Antibody Mutations on a Helical Surface Rich in Lysine and Tyrosine

The target is an XRE family transcriptional regulator, or one domain of it. Its site poses a mixed chemical problem. Helices present target lysines 27 and 63, whose long chains end in positive charge, beside the aromatic rings of target Tyr23, Tyr28 and Tyr60. Nearby lies a greasier patch, target Ile20 and Leu65. A binder has to answer charge, aromatic surface and grease at once.

The binder is an antibody Fv with two chains, VH and VL. Residues are counted straight along each chain as shown, not by an antibody numbering scheme. Every structure and every binding effect here is computed, none measured, so whether any candidate really binds is unknown.

Target sequence: MNCYDEIFNTIKKLIENKEISSYQINKYTGISYGNINAMRRGERRIENLSLKNAKILYEYAKKVL

Starting design, the first incumbent: VH: QVQLVQSGAEVKKPGSSVKVSCKASGGTFSISTISWVRQAPGQGLEWMGWIVFFGGNKNYAQKFQGRVIITADESSNTAYMELNSLKSEDTAVYYCAKDLSLRTGGYILYFAGVFDIWGQGTMVTVSS VL: DIVLTQTPLSLPVSLGDQASISCRSSQSMLEDFDFNSLHWYLQKPGQSPKLLIYKVSNRFSGVPDRFSGSGSGTDFTLKISRVEAEDLGVYFCSQLSPKFRTTFGAGTKLELK

The predicted pose of the binder on its target:
Amino acid sequence: MNCYDEIFNTIKKLIENKEISSYQINKYTGISYGNINAMRRGERRIENLSLKNAKILYEYAKKVL
Amino acid sequence: QVQLVQSGAEVKKPGSSVKVSCKASGGTFSISTISWVRQAPGQGLEWMGWIVFFGGNKNYAQKFQGRVIITADESSNTAYMELNSLKSEDTAVYYCAKDLSLRTGGYILYFAGVFDIWGQGTMVTVSS
Amino acid sequence: DIVLTQTPLSLPVSLGDQASISCRSSQSMLEDFDFNSLHWYLQKPGQSPKLLIYKVSNRFSGVPDRFSGSGSGTDFTLKISRVEAEDLGVYFCSQLSPKFRTTFGAGTKLELK
């Protein structure tokens, strides 16, 4: 599994987790509640995250998952 | 168990600044949020702001915006609160506190704004 | 910002009494989110505050079951079924706003008659 797939799948696990609220993710990452919820509803694609946001979401997911 | 140990008491003159430290130790984790809460003598609790060690995201109470600087050093697990342009009404005990975290189902849940562990407090006296 | 109003400000009791402390919020608890939910702390003289109850009714680890919290909307209550000497001190309620800003109530002093 390459580095891209590792990052993508880890962020996907975070987004799909029903116990970790979008507000928790917002507080700890700074990424807007609206963007997180849009990804959870399938209205925004994880692939379209900026490099900065993908990095911080990945690092956060590694700490809480 | 996580413990928060704060720097010692300070006596300051009006117009000066103070920087209080808060070191987290004894924990195995991970993402920590430190909030700063002060208490003037005989008064209630007043929230000042918070910082997340991971990534440095922060928020300040409106009252302190422009006067307070909260920082963190993830490598030393230490948060700092600097209050500038001190006035006599800034005389207070300054506490740091962390958000509650619970491990469940193989992941960690954080309860924002729920303070389970508090530092011992740092008395800051501002007198002319 | 949220305003929390605690009543009473002073509550004289005898040991063994039931005590009830109210906290009223200027903003209703958000049912779909964790925001504006209500938390309770006890501060004994010369000590840091200690968490008692979070999210209205959840007792923190080590808190005796004589403490219970209830409420919804804007009105919240902390009850102590049988006051013990170790329960004396100042009780604070708190809430977290959707902007992640915390507000504390002014406190209720639980003291002996």

Each candidate below is one mutation, or a pair, made on the incumbent of the moment.

1. Should I prioritize VH tryptophan 50 to glycine (CDR-H2) with VL phenylalanine 100 to glutamate (CDR-L3) when choosing which binders to make? No, deprioritize it; predicted binding falls sharply, and the incumbent stays. In the incumbent, VH Trp50 lies against target Lys27, while VL Phe100 covers target Tyr23 and Lys27. The mutated complex has no reliable modelled position, so its new contacts can't be read. Two large aromatic side chains vanish together, which probably costs contact area, but the pair can't say which loss matters more.

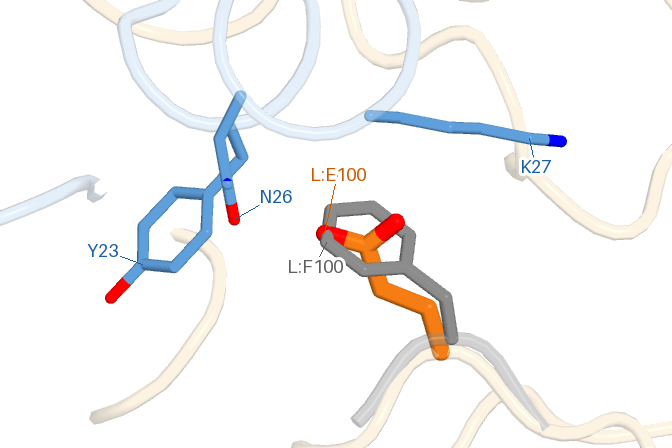
VL phenylalanine 100 to glutamate, laid onto the earlier design's pose, with the old side chain gray, the new one orange and target Tyr23, Asn26 and Lys27 blue. These views use one predicted model apiece and draw its polar contacts as dashes; the text counts only contacts that most of the models share.

2. Is binding better after VH alanine 112 to glutamine, in CDR-H3, or not? Not; it is predicted to be much worse, and the incumbent stays. Ala112 is a small residue resting on target Lys27. With glutamine there, the model no longer settles on a dependable arrangement. The likely problem is size: glutamine is much bulkier than alanine.

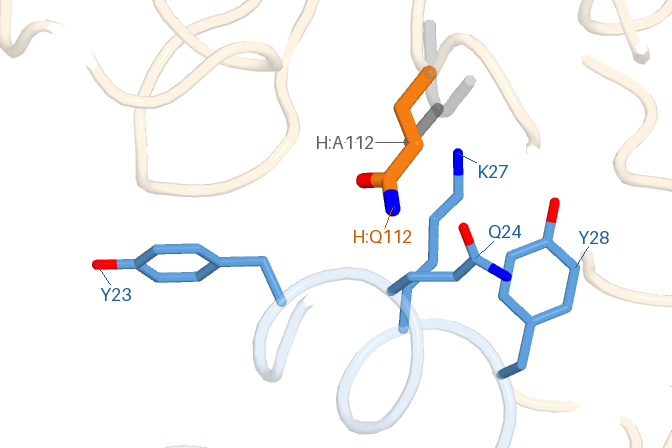
VH alanine 112 to glutamine, with target Tyr23, Gln24, Lys27 and Tyr28.

3. Is VH tryptophan 50 to leucine with VH tyrosine 110 to phenylalanine a gain-of-affinity substitution? No, it is predicted to reduce affinity, and the incumbent stays. Trp50 (CDR-H2) covers target Lys27. Tyr110 (CDR-H3) lies against target Gln24, Tyr28 and Val64, and its backbone hydrogen-bonds to Gln24. Neither set of contacts can be traced with confidence in the mutant. Leucine is smaller than tryptophan and not aromatic, which may be part of the cost, but the two changes are not separated here.

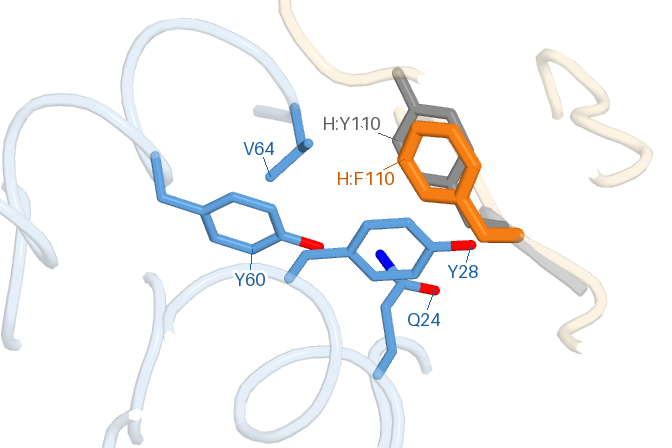
VH tyrosine 110 to phenylalanine, with target Gln24, Tyr28, Tyr60 and Val64.

4. Should I prioritize VH tryptophan 50 to glycine, this time alone? No, deprioritize it; predicted binding falls sharply, and the incumbent stays. This isolates the CDR-H2 position. Glycine has no side chain to replace the broad ring that covers target Lys27, and the modelled complex loses its definition. The large drop in the first candidate therefore needs no contribution from VL Glu100, whose own effect remains open.

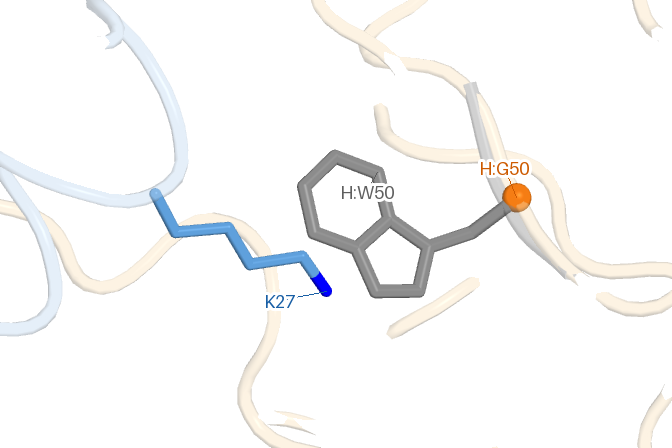
VH tryptophan 50 to glycine, laid onto the earlier design's pose, with target Lys27.

5. Is binding better after VL phenylalanine 100 to aspartate, in CDR-L3, or not? Not better; it is predicted to be about unchanged, and the incumbent stays. Asp100 still touches target Tyr23 and Lys27, and it adds a hydrogen bond to Tyr23 and a salt bridge with Lys27. VH Thr33 also gains a hydrogen bond to target Tyr28. Perhaps the new charge pairing only makes up for the lost aromatic surface.

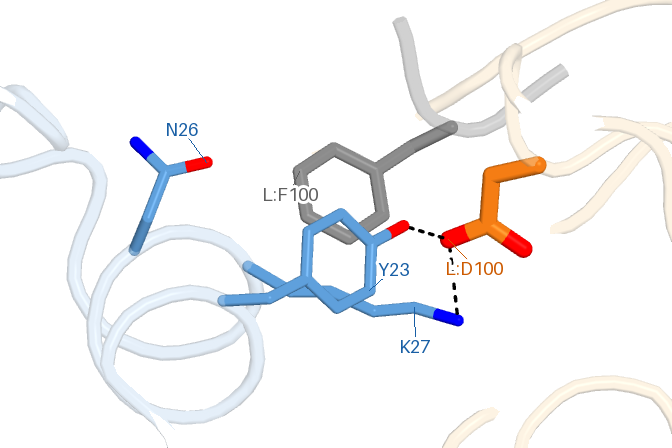
VL phenylalanine 100 to aspartate, with target Tyr23, Asn26 and Lys27.

6. Is VL phenylalanine 35 to tyrosine (CDR-L1) with VL phenylalanine 100 to isoleucine (CDR-L3) a gain-of-affinity substitution? No, affinity is predicted to be about unchanged, and the incumbent stays. Tyr35 keeps the contact with target Tyr23, and Ile100 keeps those with target Tyr23 and Lys27. Elsewhere, VH Thr33 comes to rest on target Tyr28, while VH Glu74 loses its salt bridge with target Lys63. Both new side chains are still sizeable and largely hydrophobic, which may be why little changes.

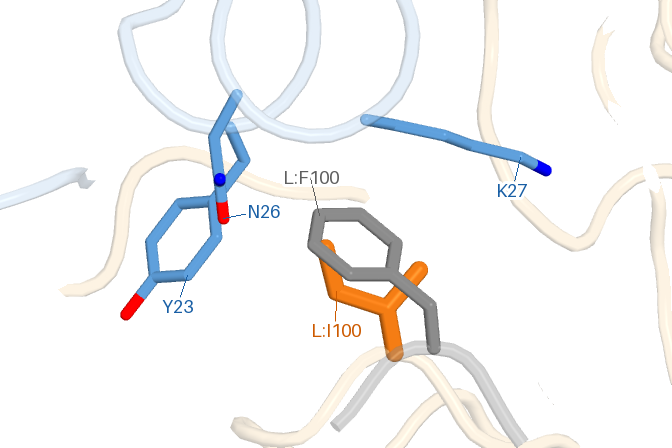
VL phenylalanine 100 to isoleucine, with target Tyr23, Asn26 and Lys27.

7. Should I prioritize VH asparagine 57 to histidine (CDR-H2) with VH aspartate 99 to valine (CDR-H3)? No, deprioritize it; predicted binding falls sharply, and the incumbent stays. The Asn57 side chain hydrogen-bonds to the backbone of target Lys27. Asp99 forms a salt bridge with that same lysine and a hydrogen bond to target Tyr28. The mutant has no trustworthy pose. Valine can't supply a negative charge, a plausible cause of the loss, though the histidine may contribute too.

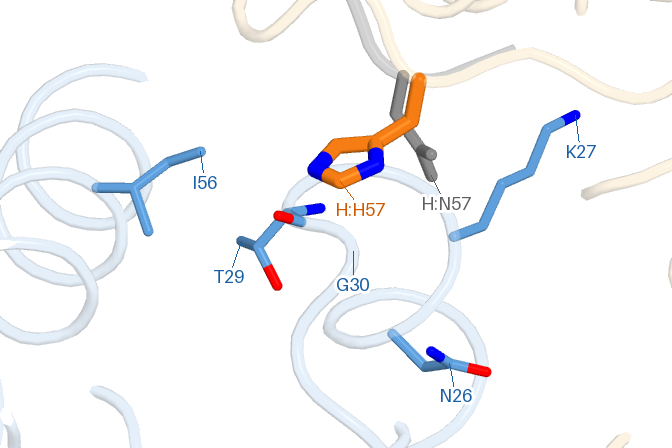
VH asparagine 57 to histidine, laid onto the earlier design's pose, with target Asn26, Lys27, Thr29, Gly30 and Ile56.

8. Is binding better after VH threonine 104 to valine with VH tyrosine 107 to valine, both in CDR-H3, or not? Better, yes, by prediction, and this pair becomes the new incumbent. Val107 touches the same target residues as Tyr107 did: Glu19, Ile20 and Leu65. Val104, where threonine had no lasting contact, only grazes target Glu19. VH Tyr110 loses its contact with target Gln24. A compact hydrophobic side chain may suit Ile20 and Leu65, but the contacts barely change and the credit can't be divided.

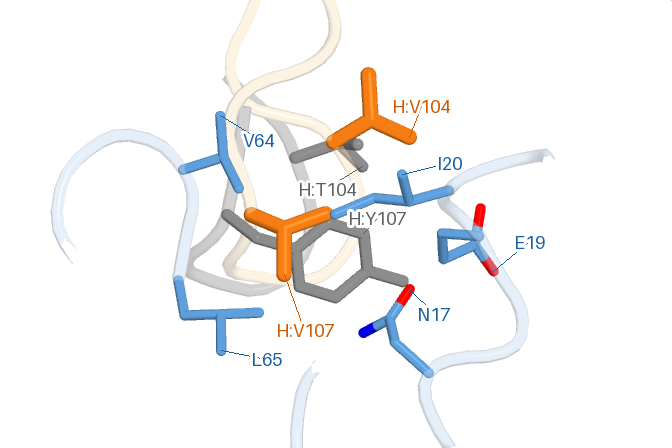
VH tyrosine 107 to valine and VH threonine 104 to valine, with target Asn17, Glu19, Ile20, Val64 and Leu65.

9. Is VH aspartate 99 to asparagine (CDR-H3) with VL phenylalanine 100 to leucine (CDR-L3) a gain-of-affinity substitution? No, it is predicted to reduce affinity greatly, and the incumbent stays. Asp99 pairs with target Lys27 and hydrogen-bonds to target Tyr28; VL Phe100 covers target Tyr23 and Lys27. No firm mutant pose emerges. Asparagine is close to aspartate in size but uncharged, so losing the salt bridge is the likelier cause. VL position 100 took isoleucine and aspartate with little predicted change, though on an earlier incumbent.

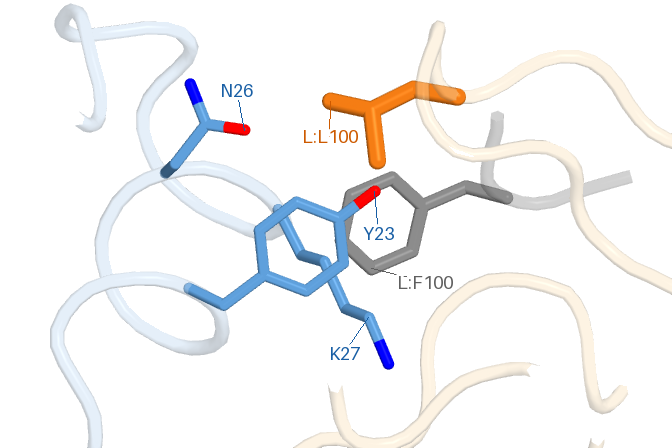
VL phenylalanine 100 to leucine, with target Tyr23, Asn26 and Lys27.

10. Should I prioritize VH asparagine 57 to aspartate (CDR-H2) with VL phenylalanine 33 to alanine (CDR-L1)? No, deprioritize it; predicted binding falls sharply, and the incumbent stays. Asn57 holds the backbone of target Lys27 through its side chain, whereas VL Phe33 has no lasting target contact in this incumbent. The mutant's arrangement is too uncertain to read. Suspicion falls on position 57, the one with a contact to lose, but the pair doesn't prove it.

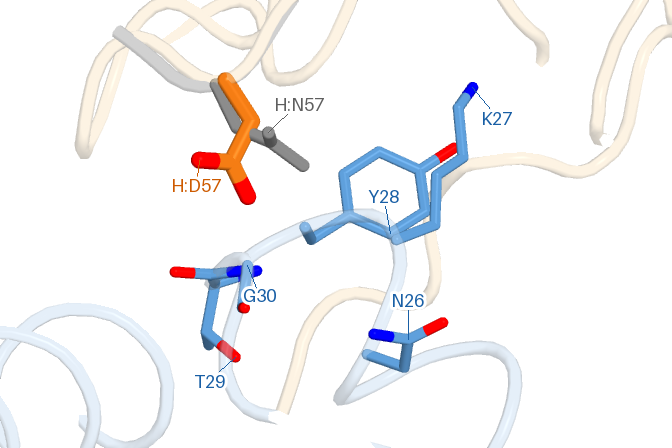
VH asparagine 57 to aspartate, laid onto the earlier design's pose, with target Asn26, Lys27, Tyr28, Thr29 and Gly30.

11. Is binding better after VH threonine 33 to valine (CDR-H1) with VH phenylalanine 54 to glutamine (CDR-H2), or not? Not; it is predicted to be much worse, and the incumbent stays. Thr33 makes only light contact with target Lys27 and Tyr28, while Phe54 lies against target Tyr60 and Lys63. Again the mutant yields no dependable pose. Swapping an aromatic ring for polar glutamine probably weakens the contact at Tyr60, but valine's share is unknown.

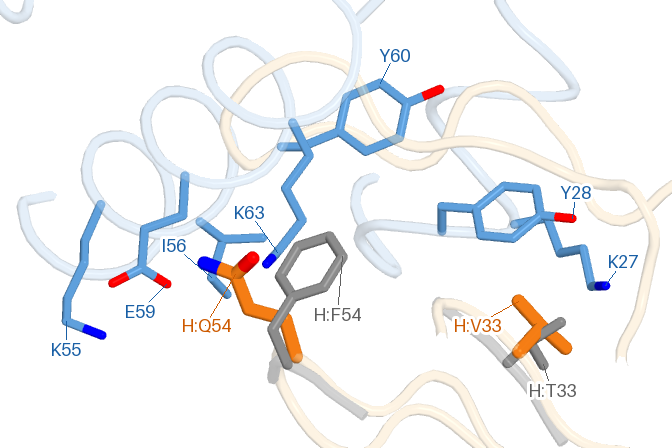
VH phenylalanine 54 to glutamine and VH threonine 33 to valine, laid onto the earlier design's pose, with target Lys27, Tyr28, Lys55, Ile56, Glu59, Tyr60 and Lys63.

12. Is VH tyrosine 110 to phenylalanine (CDR-H3) with VL phenylalanine 33 to threonine (CDR-L1) a gain-of-affinity substitution? No, affinity is predicted to be about unchanged, and the incumbent stays. Phe110 keeps target Tyr28, loses Val64, and gains Gln24 through both side-chain contact and a backbone hydrogen bond. VL position 33 has no steady target contact before or after. Phenylalanine keeps tyrosine's aromatic ring, which may explain the tolerance. It also hints that leucine 50 did the damage in the third candidate.

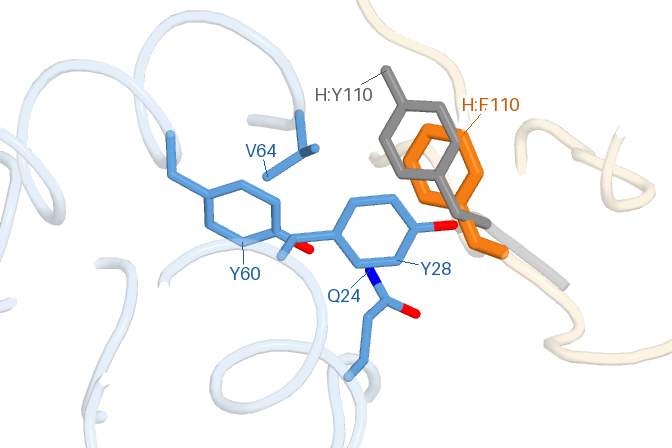
VH tyrosine 110 to phenylalanine, with target Gln24, Tyr28, Tyr60 and Val64.

13. Should I prioritize VH aspartate 99 to methionine, in CDR-H3? No, deprioritize it; predicted binding falls sharply, and the incumbent stays. Here the position is tested alone. Asp99 gives a salt bridge to target Lys27 and a hydrogen bond to target Tyr28, and methionine has no charge with which to replace the first. The mutant complex can't be placed reliably. Valine, asparagine and methionine all lack the negative charge, and every candidate carrying one of them drops sharply.

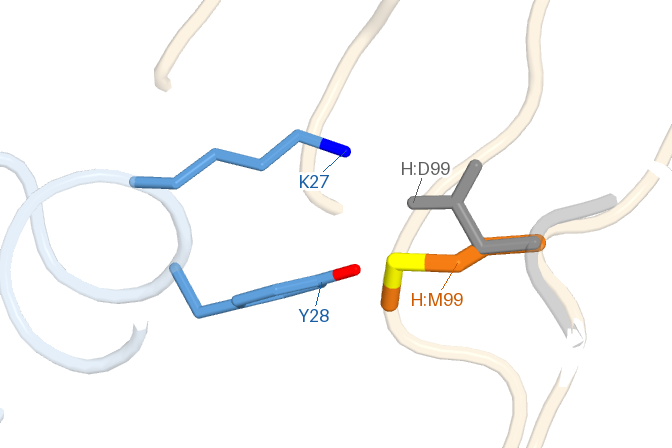
VH aspartate 99 to methionine, laid onto the earlier design's pose, with target Lys27 and Tyr28.

14. Is binding better after VH alanine 112 to glycine, in CDR-H3, or not? Not better; it is predicted to be about unchanged, and the incumbent stays. Alanine's contact with target Lys27 thins to a light touch on Lys27 and Tyr28, while VL Phe100 picks up target Asn26. Glycine is even smaller than alanine, so this fits the idea that bulk, rather than a missing contact, is the trouble with glutamine here.

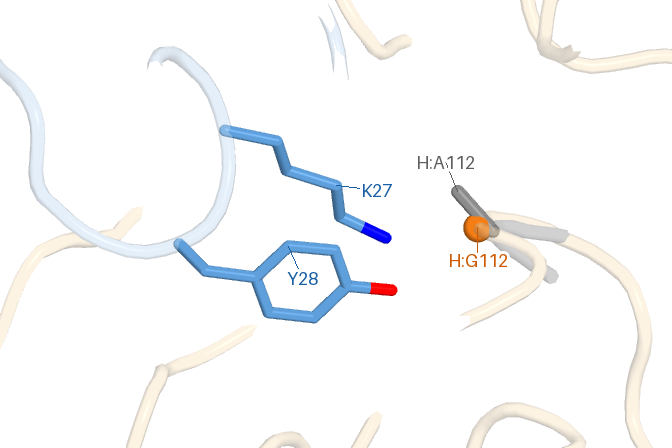
VH alanine 112 to glycine, with target Lys27 and Tyr28.

15. Is VH threonine 33 to alanine, in CDR-H1, a gain-of-affinity substitution? Yes, affinity is predicted to improve, and this candidate becomes the new incumbent. Threonine's light touch on target Lys27 and Tyr28 becomes a firmer contact between Ala33 and Tyr28. In CDR-H3, the backbone of VH Ile108 gains a hydrogen bond to target Gln24, and VH Tyr110 rests on Gln24 again. A small nonpolar side chain may simply sit better against the tyrosine ring.

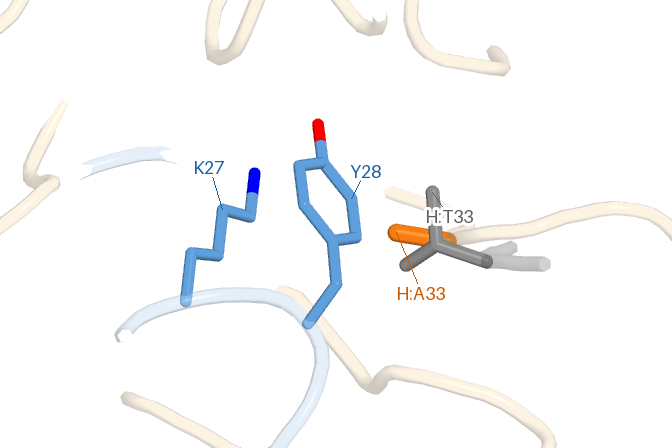
VH threonine 33 to alanine, with target Lys27 and Tyr28.

16. Should I prioritize VH tyrosine 110 to aspartate (CDR-H3) with VL phenylalanine 33 to aspartate (CDR-L1)? Yes, prioritize it; binding is predicted to rise, and the pair becomes the new incumbent. VH Asp110 keeps the backbone hydrogen bond to target Gln24, loses Val64, and adds a salt bridge with target Lys27 and a hydrogen bond to target Tyr28. VL Phe33 gives up a contact with target Tyr33, and its replacement has no steady one. In VH, Ser30 now touches target Lys63, Phe54 reaches Tyr28, and the Ile31 backbone hydrogen-bonds to Tyr28, while Asp99 loses its hydrogen bond to Tyr28. The added negative charge beside Lys27 is a likely contributor, though the pair was not split.

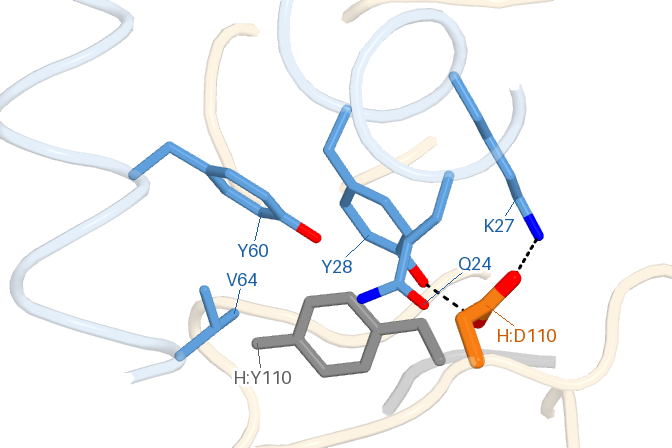
VH tyrosine 110 to aspartate, with target Gln24, Lys27, Tyr28, Tyr60 and Val64.

The last incumbent is the overall best, and it is predicted to bind far better than the starting design. It carries five mutations: in VH, threonine 33 to alanine, threonine 104 to valine, tyrosine 107 to valine and tyrosine 110 to aspartate; in VL, phenylalanine 33 to aspartate.

Final design: VH: QVQLVQSGAEVKKPGSSVKVSCKASGGTFSISAISWVRQAPGQGLEWMGWIVFFGGNKNYAQKFQGRVIITADESSNTAYMELNSLKSEDTAVYYCAKDLSLRVGGVILDFAGVFDIWGQGTMVTVSS VL: DIVLTQTPLSLPVSLGDQASISCRSSQSMLEDDDFNSLHWYLQKPGQSPKLLIYKVSNRFSGVPDRFSGSGSGTDFTLKISRVEAEDLGVYFCSQLSPKFRTTFGAGTKLELK

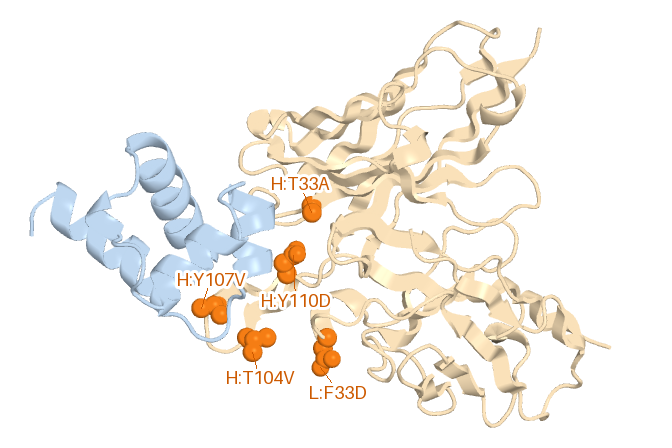
The whole final complex, target pale blue and binder pale orange, with the side chains that differ from the start shown as orange spheres.

What does this target want from a binder? Above all, the predictions favor a good answer to target Lys27. They favor keeping a negative charge at VH 99, where every uncharged replacement comes with a large loss, one of them on its own. They favor a broad aromatic at VH 50: glycine fails alone, and leucine does worse in a pair. Asparagine at VH 57 looks worth keeping for its hold on the Lys27 backbone, although both replacements were tested only in pairs.

Around target Tyr28, small side chains are favored at VH 33 and VH 112. Alanine helps at 33, while 112 accepts alanine or glycine but not bulkier glutamine. VH 110 is more flexible: phenylalanine is tolerated in one pair, and aspartate appears in an improving one.

On the greasy patch of Ile20 and Leu65, valine at VH 107 is favored, with the credit shared with valine 104. An aromatic at VH 54 seems sensible against target Tyr60 and Lys63, though glutamine was tried there only alongside another change. VL 100 is forgiving, since isoleucine and aspartate both hold level, and VL 33 appears to matter little. What the predictions advise against is stripping charge from VH 99, removing the ring at VH 50, or adding bulk at VH 112.